The chemical problem at this site on the AMP-binding protein from Bordetella pertussis is that aromatic and aliphatic side chains lie among polar groups and loop backbone. A binder has to cover the former without stranding hydrogen-bonding groups away from water.

The target sequence: MEKIWLASYPTGVAPEIDSGAHASLAEVIEDSCRTFAGKTAYISLGRALSYAGLDRRSRAFAAWLQARGLDRGERVALMMPNLLQYPICLFGAWRAGCTVVSCNPLYTPRELAHQLADSGARAIVVADNFAATLQQALPQTALEHVVVTSIGEQLG

The starting minibinder, 67 residues long: RSPRERFREVLSLLREQNGAVVSGTELIAVISALLGPYGIDPLVIRASDEYYEIEDDEVRPVRRRRS

All structures and binding effects here are model predictions, and experiments might show otherwise. Mutations are always in the binder, and each mutant is compared with the parent sequence, meaning the best design so far.

T25Q+E26L+A33I is computed to be favorable and becomes the parent sequence. All three positions lie in the binder's second helix. Gln25 keeps threonine's contact with target Tyr86 and adds hydrogen bonds to Asn82 and the backbone of Met80 and Pro81. Leu26 trades a hydrogen bond to target Ser102 for nonpolar contact with Leu90 and Trp94. Ile33 extends alanine's reach from target Tyr42, Tyr51 and Phe91 to Ala41, Leu54 and Pro87. Each could help, but they arrive together and the pose shifts.

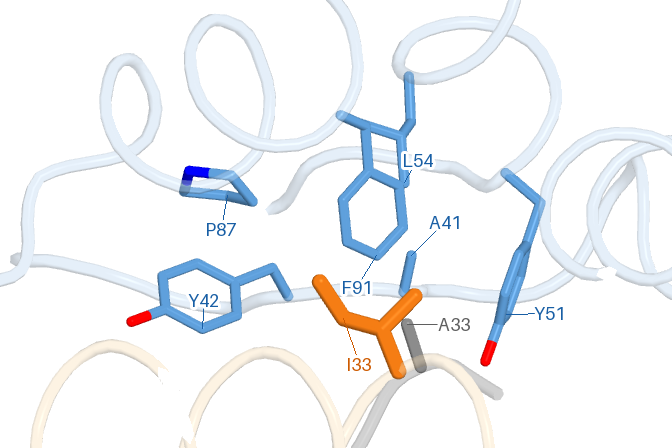
A33I, with the old side chain gray, the new one orange, and target residues including Tyr42, Leu54 and Phe91 blue. Here and below, any dashes link polar atoms that lie close in one sampled model; only those that persist from model to model count as bonds in the text.

L14W+Q25R is predicted to destabilize the complex severely, leaving no reliable pose. Tryptophan may be too bulky where Leu14 meets target Trp94, and arginine may not reproduce the hydrogen bonds of Gln25.

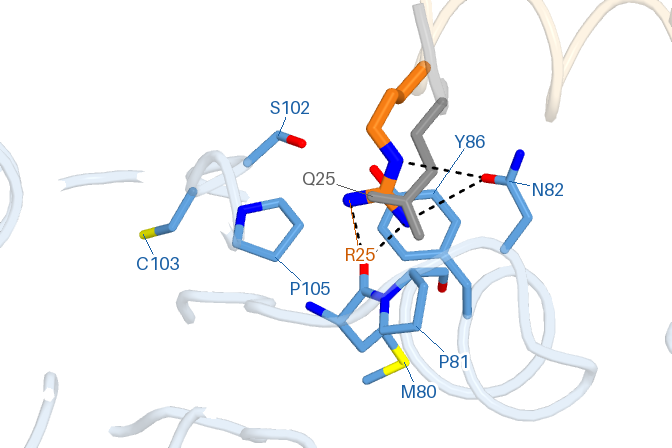
Q25R beside target Met80, Pro81, Asn82 and Tyr86.

With A29G+L34Q+Y51L, predicted affinity falls sharply, and the model cannot place the binder confidently. Glycine can weaken a helix, glutamine brings a polar group to where Leu34 meets target Val28, Ile29 and Phe91, and leucine lacks the hydroxyl of binder Tyr51.

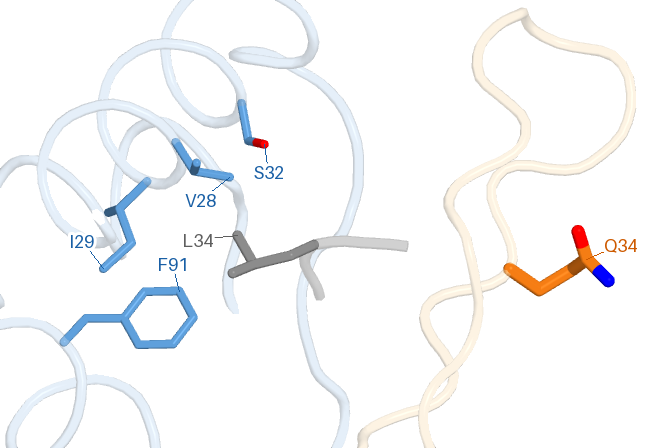
L34Q laid onto the parent's pose, near target Val28, Ile29 and Phe91.

L13M+L34F+Y38F is much less likely to bind, by the model. Met13 adds a contact with target Val28, but Phe34 loses Ile29 and Phe91, and Phe38 no longer rests against Phe36. All the new side chains are hydrophobic, so shape probably matters too.

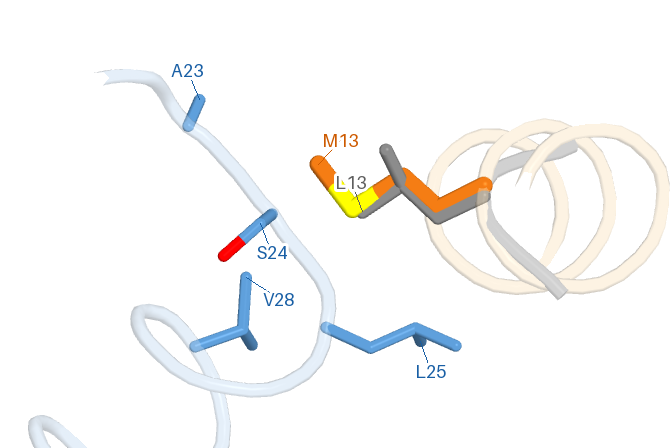
L13M with target Ser24, Leu25 and Val28.

The predicted effect of V30L+I33L is negative. Leu30 still touches target Trp94, but Leu33 gives up Ala41, Leu54 and Pro87 while gaining Ile29 and Ser32, and binder Leu34 loses its nonpolar partners. Moving a side-chain branch may be enough to reseat the helix.

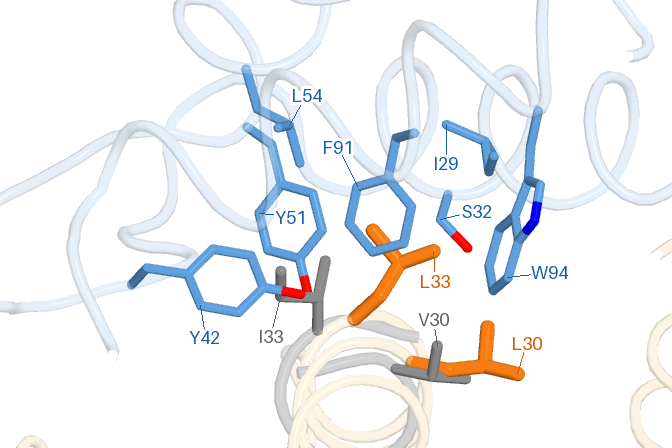
I33L and V30L among target Ile29, Tyr51, Phe91 and Trp94.

S32W+I33E+P37F is computed to be highly unfavorable, with no dependable pose. Burying a carboxylate in the hydrophobic pocket of Ile33 is a plausible cause, although large rings also replace Ser32, which grazes target Tyr51, and Pro37, which touches target Phe36.

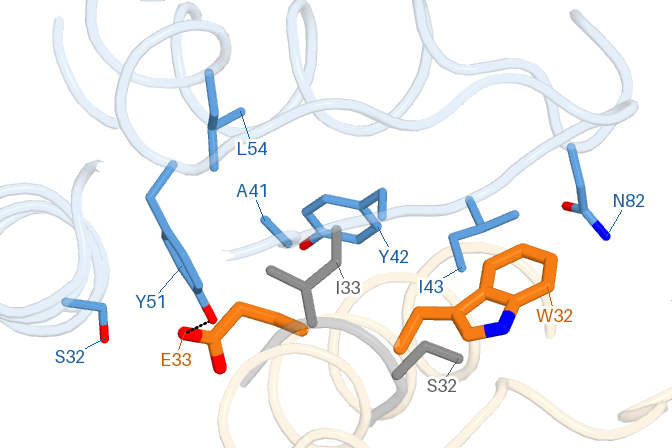
I33E and S32W near target Tyr42, Tyr51 and Leu54.

Q17R+S23R+D49Q leaves predicted affinity about level, so the parent sequence stays. Gln17 lies against target Ser24 and Leu25, whereas Arg17 spans Leu25 and Trp94 and hydrogen-bonds to the Gly97 backbone. Arg23 swaps a hydrogen bond to target Ser102 for one to the Cys103 backbone, and Gln49 loses the link to Asn104. Gains and losses may cancel.

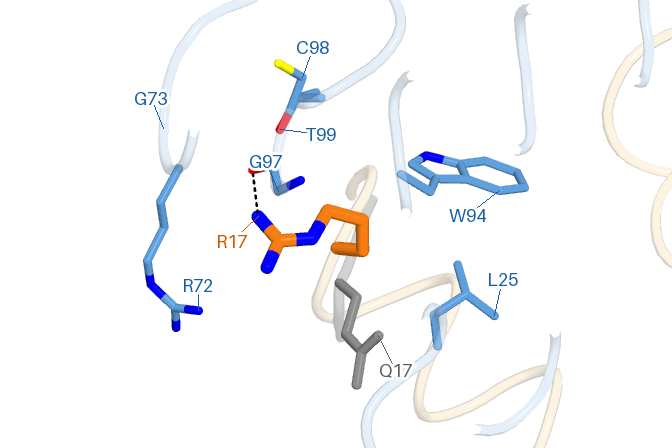
Q17R with target Leu25, Trp94, Gly97 and Thr99.

Q17N+V30I+R64Y is predicted to destabilize the complex strongly. The shorter Asn17 bonds to target His22 and Ser24, and the shifted first helix loses its Leu14 contact with target Trp94. Ile30 still touches that ring, while position 64 makes no lasting contact either way.

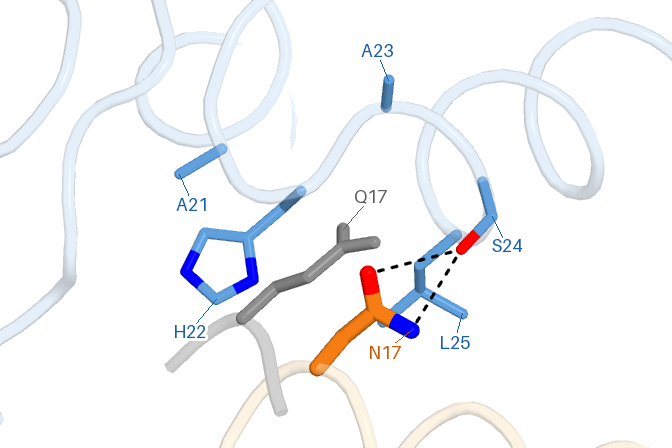
Q17N beside target His22, Ser24 and Leu25.

For L13F+N18L+Q25L, the predicted effect is strongly negative, and no credible pose emerges. Leucine side chains cannot replace the hydrogen bonds from Asn18 to target Trp94 and Val100, or from Gln25 to the loop around Asn82. Phe13 also adds bulk near target Leu25.

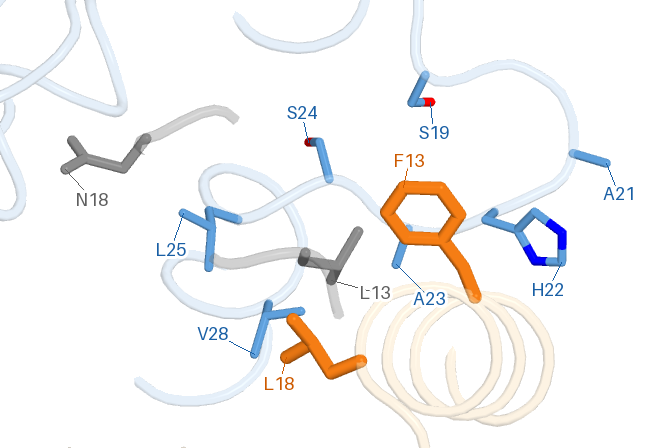
L13F and N18L laid onto the parent's pose, with target Ser24, Leu25 and Val28.

Q17N+A29T is less likely to bind, by the model. Thr29 adds target Pro87 and Leu90 to alanine's Tyr86 contact, but Asn17 loses the hydrogen bond to the Leu25 backbone, and binder Asn18 no longer nestles against Val100. Both Asn17 mutants fare worse, hinting that it is too short.

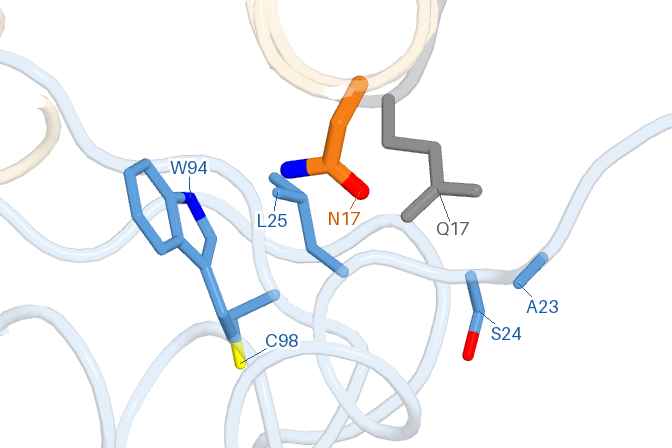
Q17N near target Ser24, Leu25 and Trp94.

Predicted affinity rises with L14I+I28R, which becomes the parent sequence. In the first helix, Ile14 touches both target Leu25 and Trp94, where leucine reaches only Trp94, and binder Asn18 gains contact with Thr99. Position 28 has no stable target contact before or after, so Ile14 is the likelier contributor, though it is not tested alone.

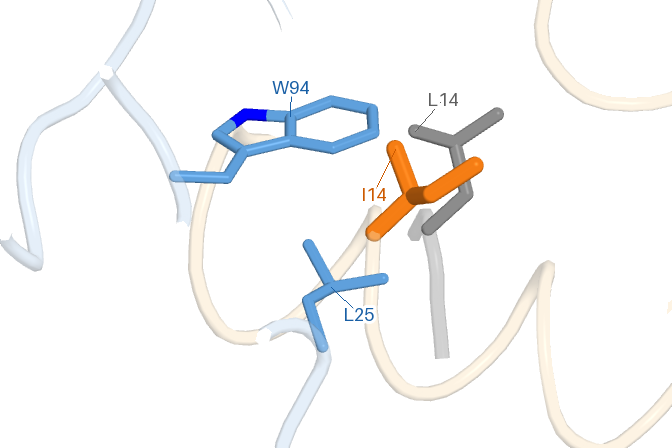
L14I with target Leu25 and Trp94.

Q25T+I33Y is computed to be unfavorable. Tyr33 keeps most of isoleucine's contacts, but Thr25 merely touches target Asn82 and Tyr86, without glutamine's hydrogen bonds. That loss suggests the longer amide matters, though the ring may also fit less well.

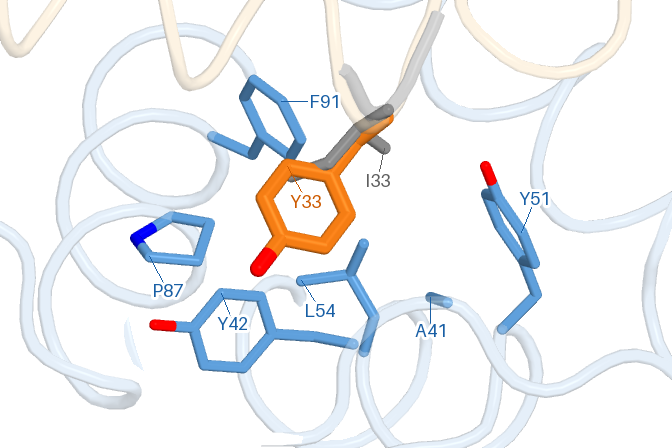
I33Y among target Tyr42, Tyr51, Leu54 and Phe91.

I14N+L26F lowers predicted affinity steeply. Polar Asn14 abandons target Leu25 and Trp94, while Phe26 keeps Leu90 and Trp94 but loses the backbone hydrogen bond to Tyr86. Binder Gln17 also loses contacts, as though the first helix has slipped.

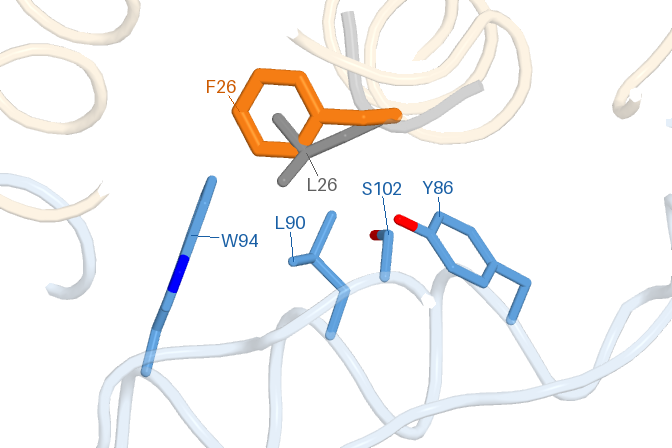
L26F beside target Tyr86, Leu90 and Trp94.

E9R+V10A+L13F is far less likely to bind, by the model. Position 9 remains without a steady partner, Ala10 loses valine's light touch on target Leu25 and Val28, and Phe13 moves from Ser24 toward Val28. Binder Ile14 loses Leu25, so the ring may be displacing the helix.

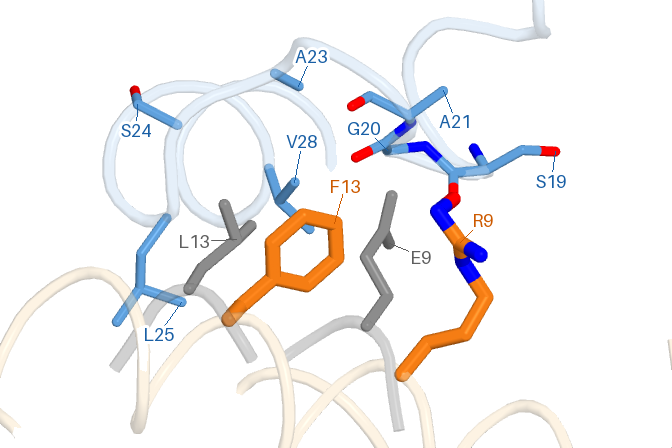
L13F and E9R near target Ser24, Leu25 and Val28.

The predicted effect of Q17E+P37T is heavily negative. In the current parent sequence, Gln17 donates hydrogen bonds to the backbone of target Trp94 and Cys98. A charged glutamate side chain cannot donate, which may explain its move toward Ser24. Thr37 and neighboring Tyr38 also both lose target Phe36.

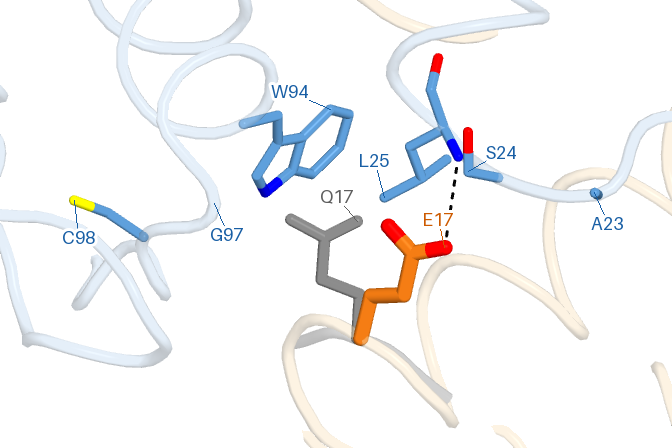
Q17E with target Ser24, Leu25, Trp94 and Cys98.

Q17K+A29I+Y51L is computed to be roughly neutral and is not carried forward. Lys17, a long donor like arginine, bonds to the target Gly97 backbone. Ile29 adds target Tyr42 and Pro87, perhaps offsetting the hydrogen bonds to Ser102 and Tyr107 lost with binder Tyr51.

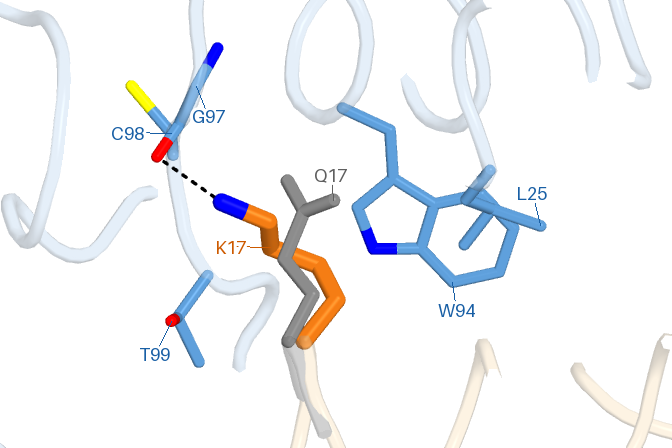
Q17K with target Leu25, Trp94, Gly97 and Thr99.

The best design is L14I+T25Q+E26L+I28R+A33I, which has a confidently modelled interface and is predicted to bind better than the start.

Its sequence: RSPRERFREVLSLIREQNGAVVSGQLLRAVISILLGPYGIDPLVIRASDEYYEIEDDEVRPVRRRRS

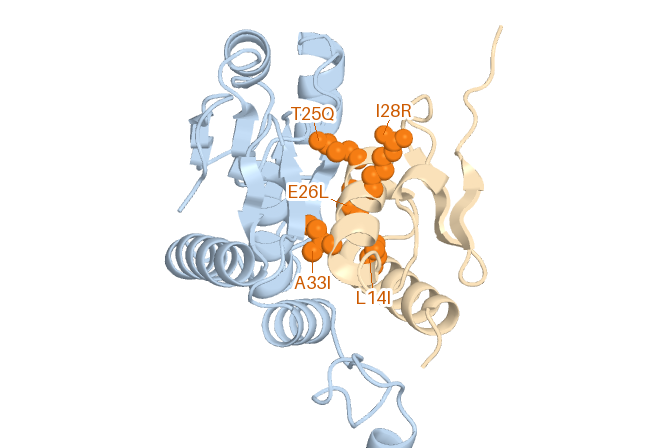
The final complex, target pale blue and binder pale orange, with side chains that differ from the start as orange spheres.

The predictions favor an aliphatic core on the binder: Leu13 and Ile14 over target Leu25, Ile14, Leu26 and Val30 around target Trp94, and Ile33 and Leu34 flanking target Phe91. Binder Pro37 and Tyr38 cover target Phe36. Beside this core, the model prefers amides at binder positions 18 and 25, which hydrogen-bond to the target's backbone. Position 17 seems to need a long donor, with glutamine, arginine and lysine all accommodated, while binder Tyr51 appears replaceable in at least one combination.

Every mutation is tested in company, so the warnings are inferences. The predictions argue against aromatic rings at binder positions 13, 14, 26, 33 and 34, polar or charged groups at 14, 33 and 34, asparagine or glutamate at 17, and removing the amides at 18 and 25.